The target is a DUF3052 family protein from Actinomycetota.

Target sequence: MWGRAYRACRRRKPARDGWRTRHNSGPDMATDTDYSHRTAVQKLGVRRGDRVEVVGDVGPGLRRDVKEVSGRGLVRSGELDGAIVLVMSIDEAEDVLDRYRPRIRDTGYLWLITHKRGHETYINQMLLVPGAKKRGLIDNKTCSIDEDRSGIRFVVPRALRKKAGKGDGSKAAAGAVSR

Starting minibinder sequence: EDDDDEDDEYYSMSAIIKAYRRYRRNPTAYRSGFLDLVLAMLDRMDDDNREDFLEYLRAMIAA

Backbone model:
Amino acid sequence: MWGRAYRACRRRKPARDGWRTRHNSGPDMATDTDYSHRTAVQKLGVRRGDRVEVVGDVGPGLRRDVKEVSGRGLVRSGELDGAIVLVMSIDEAEDVLDRYRPRIRDTGYLWLITHKRGHETYINQMLLVPGAKKRGLIDNKTCSIDEDRSGIRFVVPRALRKKAGKGDGSKAAAGAVSR
Amino acid sequence: EDDDDEDDEYYSMSAIIKAYRRYRRNPTAYRSGFLDLVLAMLDRMDDDNREDFLEYLRAMIAA
Repeated sequence: MWGRAYRACRRRKPARDGWRTRHNSGPDMATDTDYSHRTAVQKLGVRRGDRVEVVGDVGPGLRRDVKEVSGRGLVRSGELDGAIVLVMSIDEAEDVLDRYRPRIRDTGYLWLITHKRGHETYINQMLLVPGAKKRGLIDNKTCSIDEDRSGIRFVVPRALRKKAGKGDGSKAAAGAVSR
Repeated sequence: EDDDDEDDEYYSMSAIIKAYRRYRRNPTAYRSGFLDLVLAMLDRMDDDNREDFLEYLRAMIAA
């Protein structure tokens, strides 16, 4: 198990585009925006069946992509598998953490989306970590969402989440991450 | 050497902060672990995220 997958190229298979064919096919070929958003939703780790709430201007197409991957509509209340929320200040992020932490399941996630350098509301997303930690969340991933937005994911630390019969999560390993 | 889900908590800012605190208390014992974690975090980041991370580390170390 360990050792073996080391460095294993994660599945980066460029050789199989199903659409090459001539020279410049035109925009349909993975032109900018649409392709970027599908990649972003893969990075977000949304799973089929996830109850996900999305708040704020998280970029064009992301809500649609989340609905497609989860296979259901977005939610606005109740327990969450995931939340994806744009914040534009540290104070706003702390309010969001207060509101969303109690609703996040032990296996769930909270993505805080922030603007990148150059925007008036830019936040260095690492500054969000202490507030999340005070509320029982640990960061575990960052990624670029699009040209203007970056995300940082917060999850419930393993020590706080499942205490009984673990193991369930491993069954979903087929997923996206391979996840 | 473990990749996927085991990395969720090992590659976090909380882990960096803990590693830095250990390093500060005993540099000889913990320097390589701290540096390895920093490099691993950088390797997993997009360029914009790397810049933000390094800026945060610099501020943390200067405090």

All structures and outcomes described here come from computation, and none from experiment.

The first mutant carries four binder replacements, D8N, E9K, S12T and D48E, and is a poorer predicted binder than the starting design, its parent. In the parent, S12 rests against target I138, D48 forms a salt bridge with target K116, and D8 and E9 graze the target near R158. Losing negative charge beside an arginine may hurt, but the mutant's placement is too uncertain to tell.

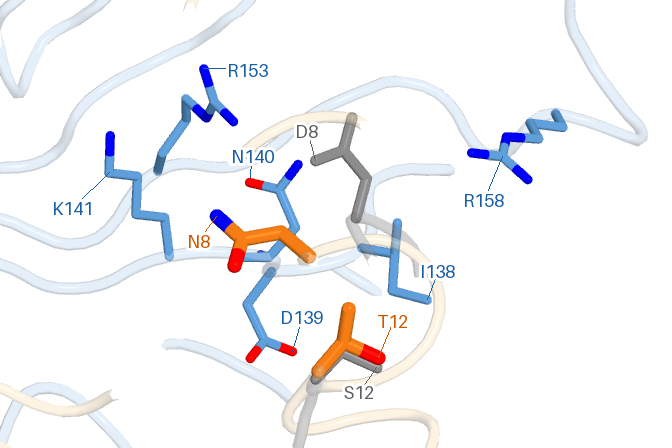
D8N and S12T overlaid on the parent's pose near target I138, N140 and R158, with old side chains gray, new ones orange and target residues blue. These views use one predicted model apiece and draw its polar contacts as dashes; some don't hold up in repeat predictions, and the text doesn't count them.

With D52L, predicted affinity falls sharply. D52, in the binder's fourth helix, forms a salt bridge with target R117 and hydrogen bonds with target Y122 and N124. The mutant has no reliable pose, plausibly because leucine brings a hydrocarbon side chain into a polar site.

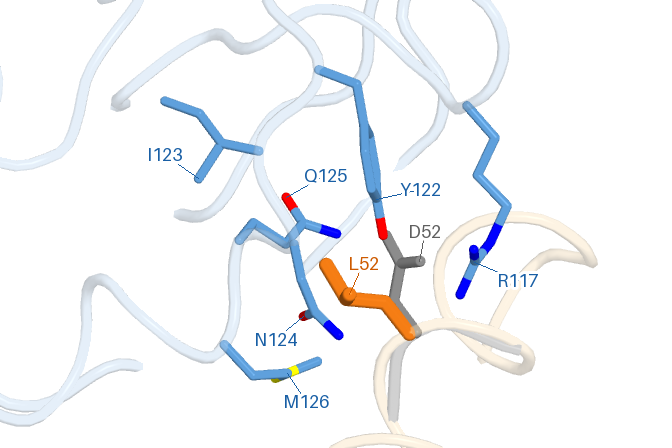
D52L overlaid on the parent's pose near target R117, Y122 and N124.

Combining E9F with D52L also gives a much poorer predicted binder, again without a dependable pose. An aromatic ring at position 9, near target I138 and P157, fails to rescue the leucine replacement.

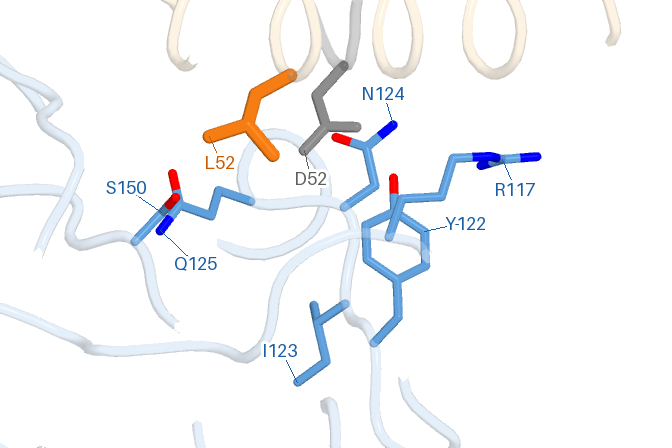
D52L near target R117, Y122 and N124.

For N49H with E51L, both in the fourth helix, predicted affinity rises greatly. N49 touches target T142 and hydrogen-bonds to S150. The larger histidine hydrogen-bonds to target Q125 instead and lies against T142, C143 and S150. L51 keeps contact with target R117 but gives up the salt bridge. As the binder shifts, D52 gains a hydrogen bond to the target's Q125 backbone. A better fit at 49 is a likely explanation, though the replacements are not tested separately. This mutant becomes the parent.

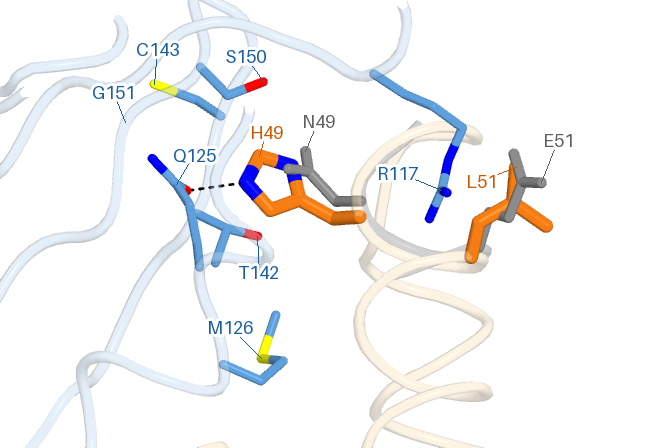
N49H and E51L with target R117, Q125, T142, C143 and S150.

F53A ranks higher still and is carried forward. Phenylalanine and alanine both only brush target M126, so little is lost with the ring. Removing it may let the binder settle differently: binder E6 now meets target R158, and S12 hydrogen-bonds to the target's D139 backbone.

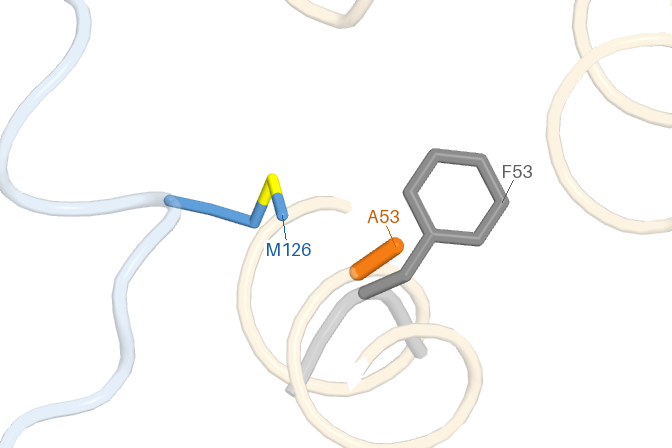
F53A beside target M126.

The predicted effect of E9Q with A53Y is strongly negative. Tyrosine makes fuller contact with target M126, but Q9 loosens against target I138. The new E6 and S12 contacts disappear, as does a salt bridge from binder D5 to target R153. Bulk at 53 may undo the previous adjustment, although the lost charge at 9 could also matter.

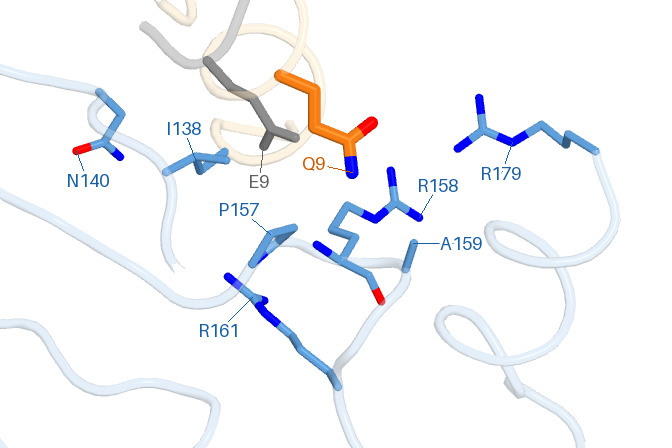
E9Q near target I138, P157 and R158.

D52Q ranks far below the parent. Glutamine keeps the backbone-mediated hydrogen bonds with target N124 and Q125 but loses the R117 salt bridge and the Y122 hydrogen bond. The binder moves, and its E6, E9 and S12 lose contacts too, so the cost may reflect more than the local change.

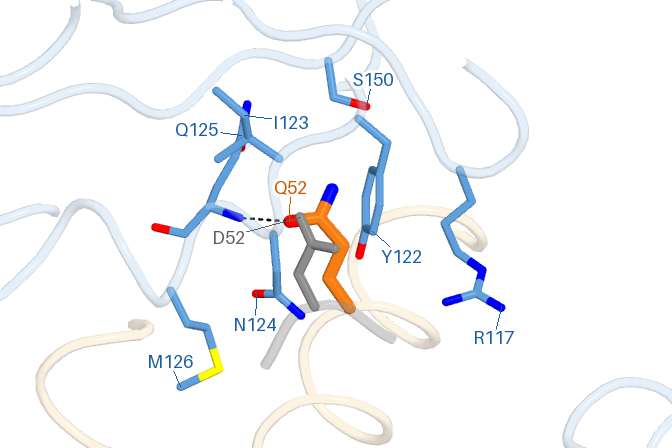
D52Q among target R117, Y122, N124 and Q125.

Predicted affinity decreases steeply with D8A, E9K, D48Q and Y56E. A8 loses a salt bridge to target R153, and K9 leaves target I138. Q48 trades the salt bridge with target K116 for a hydrogen bond to the R117 backbone, while E56 puts a charge against hydrophobic target M126 and L127. Any of these could contribute.

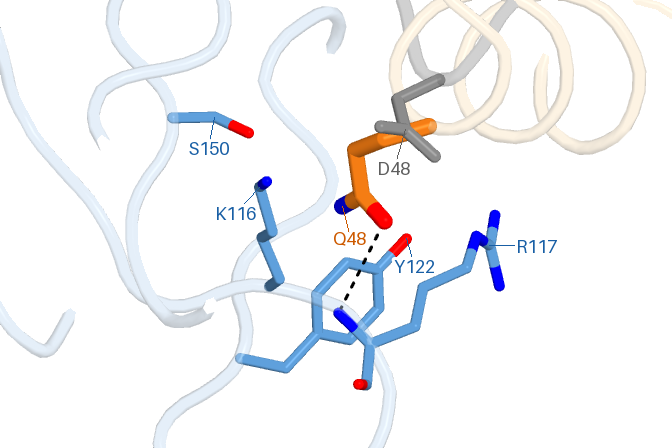
D48Q near target K116 and R117.

Y56Q alone gives a poorer predicted binder. Glutamine still touches target M126 and L127, but presumably covers these nonpolar side chains less well than an aromatic ring does.

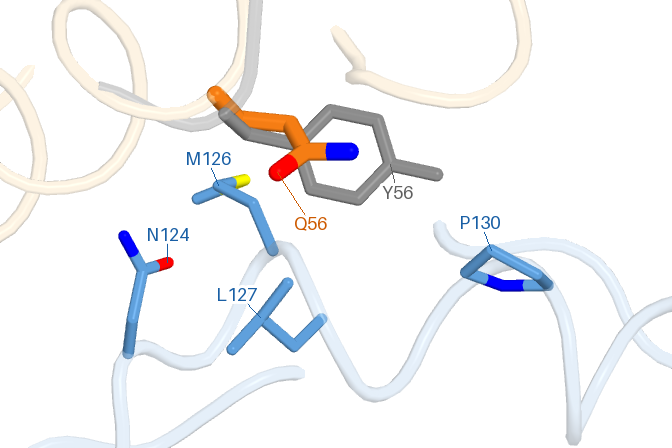
Y56Q beside target M126 and L127.

The mutant with E9L, D46L, L51I and D52Q ranks much lower. L9 drifts away from target I138, and L46 exchanges a hydrogen bond to the target's S144 backbone for contact with C143. I51 still touches target R117, but Q52 loses that salt bridge, and the binder's first helix sheds several contacts. D52Q already lowers predicted affinity greatly in this parent, so the other replacements are hard to judge.

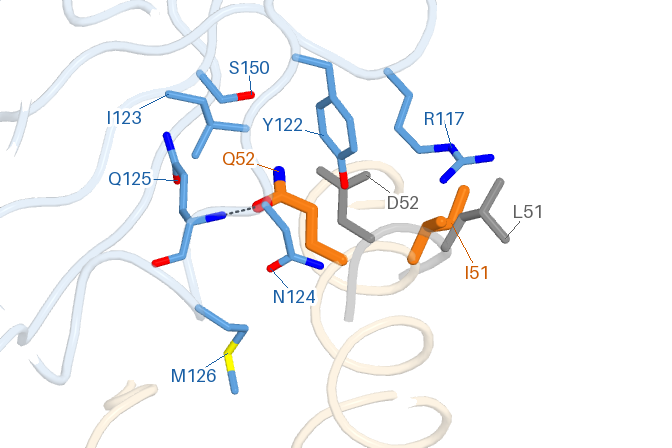
D52Q and L51I near target R117, Y122 and N124, with the parent overlaid on the new pose.

E1G with E55K has a large negative predicted effect. Position 1 makes no lasting target contact in either form. E55, however, pairs with target R117, and lysine turns that attraction into likely repulsion, making it the more probable cause. The binder also shifts and loses its D5 salt bridge to target R153.

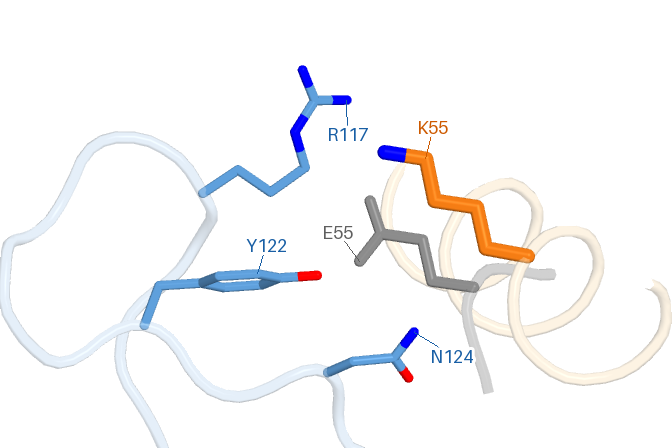
E55K near target R117, Y122 and N124.

With D5E, D8R, A15N and M41A, predicted affinity increases, and this mutant becomes the parent. The longer E5 leaves target R153 to touch R158 and form a salt bridge with R161. R8 lies against target N140 and K141, although its charge is now close to the like charges of K141 and R153. Positions 15 and 41 stay off the interface, while binder H49 and A53 gain contact with target M126. The new contacts may outweigh the repulsion, but no single replacement can be credited.

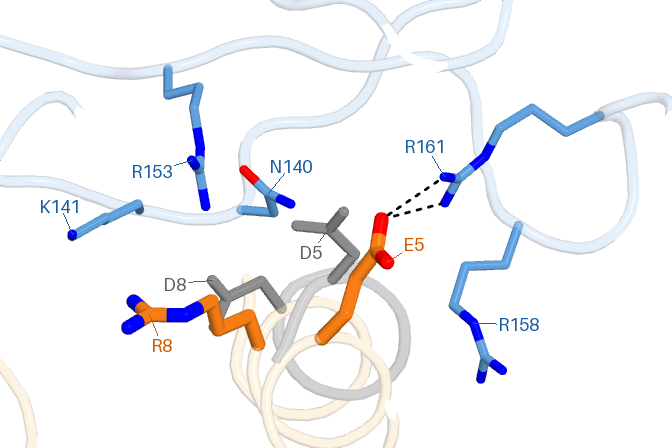
D8R and D5E with target N140, K141, R153, R158 and R161.

In this parent, D52Q leaves predicted affinity about the same, and it is not kept. Again the bonds to target R117 and Y122 go while those to N124 and Q125 remain, and binder D46 and D48 also lose contacts. The contacts do not explain why the earlier penalty vanishes, but the need for a charge at 52 evidently depends on the rest of the binder.

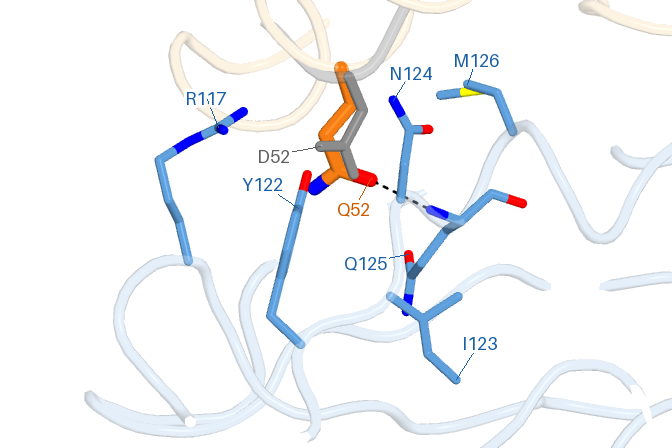
D52Q near target R117, Y122, N124 and Q125.

R8V, S14A, D46N and R50Y together make a far poorer predicted binder. V8 removes the charge conflict but loses contact with target K141. A14 lacks the hydroxyl that bonds to target D139, and N46 loses the hydrogen bond to the target's S144 backbone. Position 50 stays away from the target. Binder H49 also loses a hydrogen bond to the backbone of target G151, so several weakened anchors may share the blame.

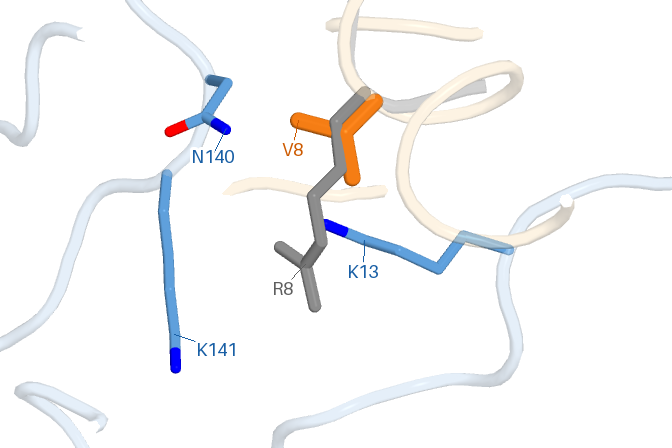
R8V near target N140 and K141, with the parent overlaid on the new pose.

K18A ranks about level with the parent and is not adopted. The pose moves, but neither side chain at this site in the second helix engages the target consistently.

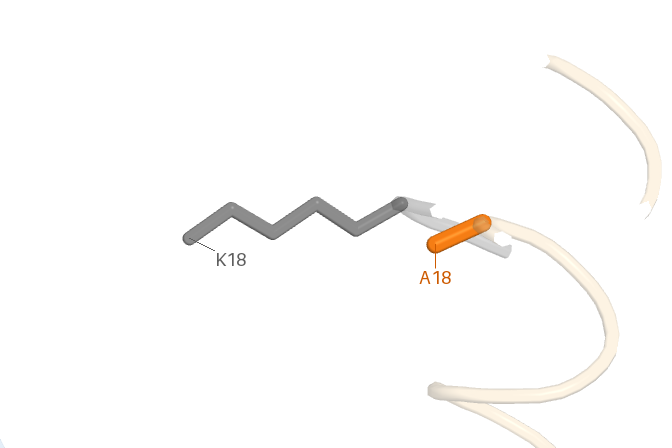
K18A, with no target residue near enough to be drawn.

For D2E the predicted effect is neutral, and the parent is retained. D2 has no stable target contact, and the longer glutamate only skims target R158, apparently too lightly to matter.

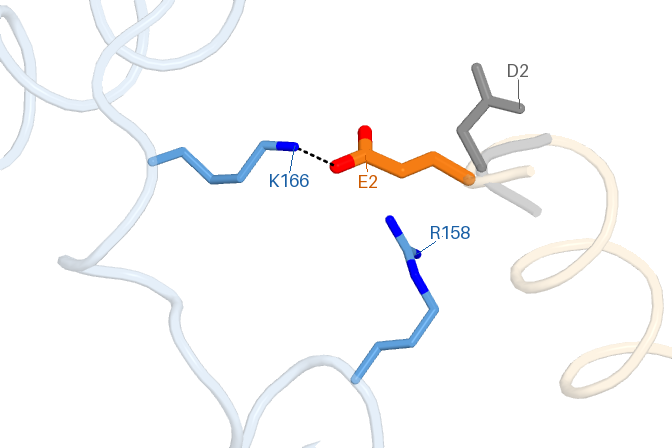
D2E near target R158 and K166, with the parent overlaid on the new pose.

The best design therefore carries D5E, D8R, A15N, M41A, N49H, E51L and F53A. It is a far better predicted binder than the starting design, and its interface is modelled with confidence.

Final sequence: EDDDEEDREYYSMSNIIKAYRRYRRNPTAYRSGFLDLVLAALDRMDDDHRLDALEYLRAMIAA

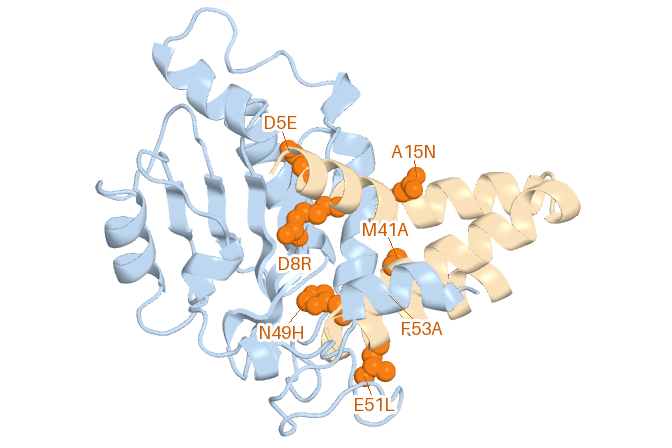
The final complex, with the target pale blue, the binder pale orange and side chains that differ from the start as orange spheres.

The predictions favor a binder that covers the target's hydrophobic M126, L127 and V129 and meets the surrounding basic residues with acids. Binder M13, M45 and an aromatic Y56 supply the cover, with a small alanine preferred to phenylalanine at 53. Acids at binder positions 5, 6 and 9 face target R158 and R161, D48 faces K116, and D52 and E55 face R117. Hydrogen bonds complete the interface, from binder M13 and S14 to target D139, from D46 to S144, and from H49 to Q125 and G151.

The same predictions argue against leucine at 52, a polar replacement for the ring at 56 and, less directly, a positive charge at 55. Aspartate is the safest choice at 52, since glutamine is tolerated in only one of the two parents tested. Charge matching is not absolute, as the best design contains both R8 and L51.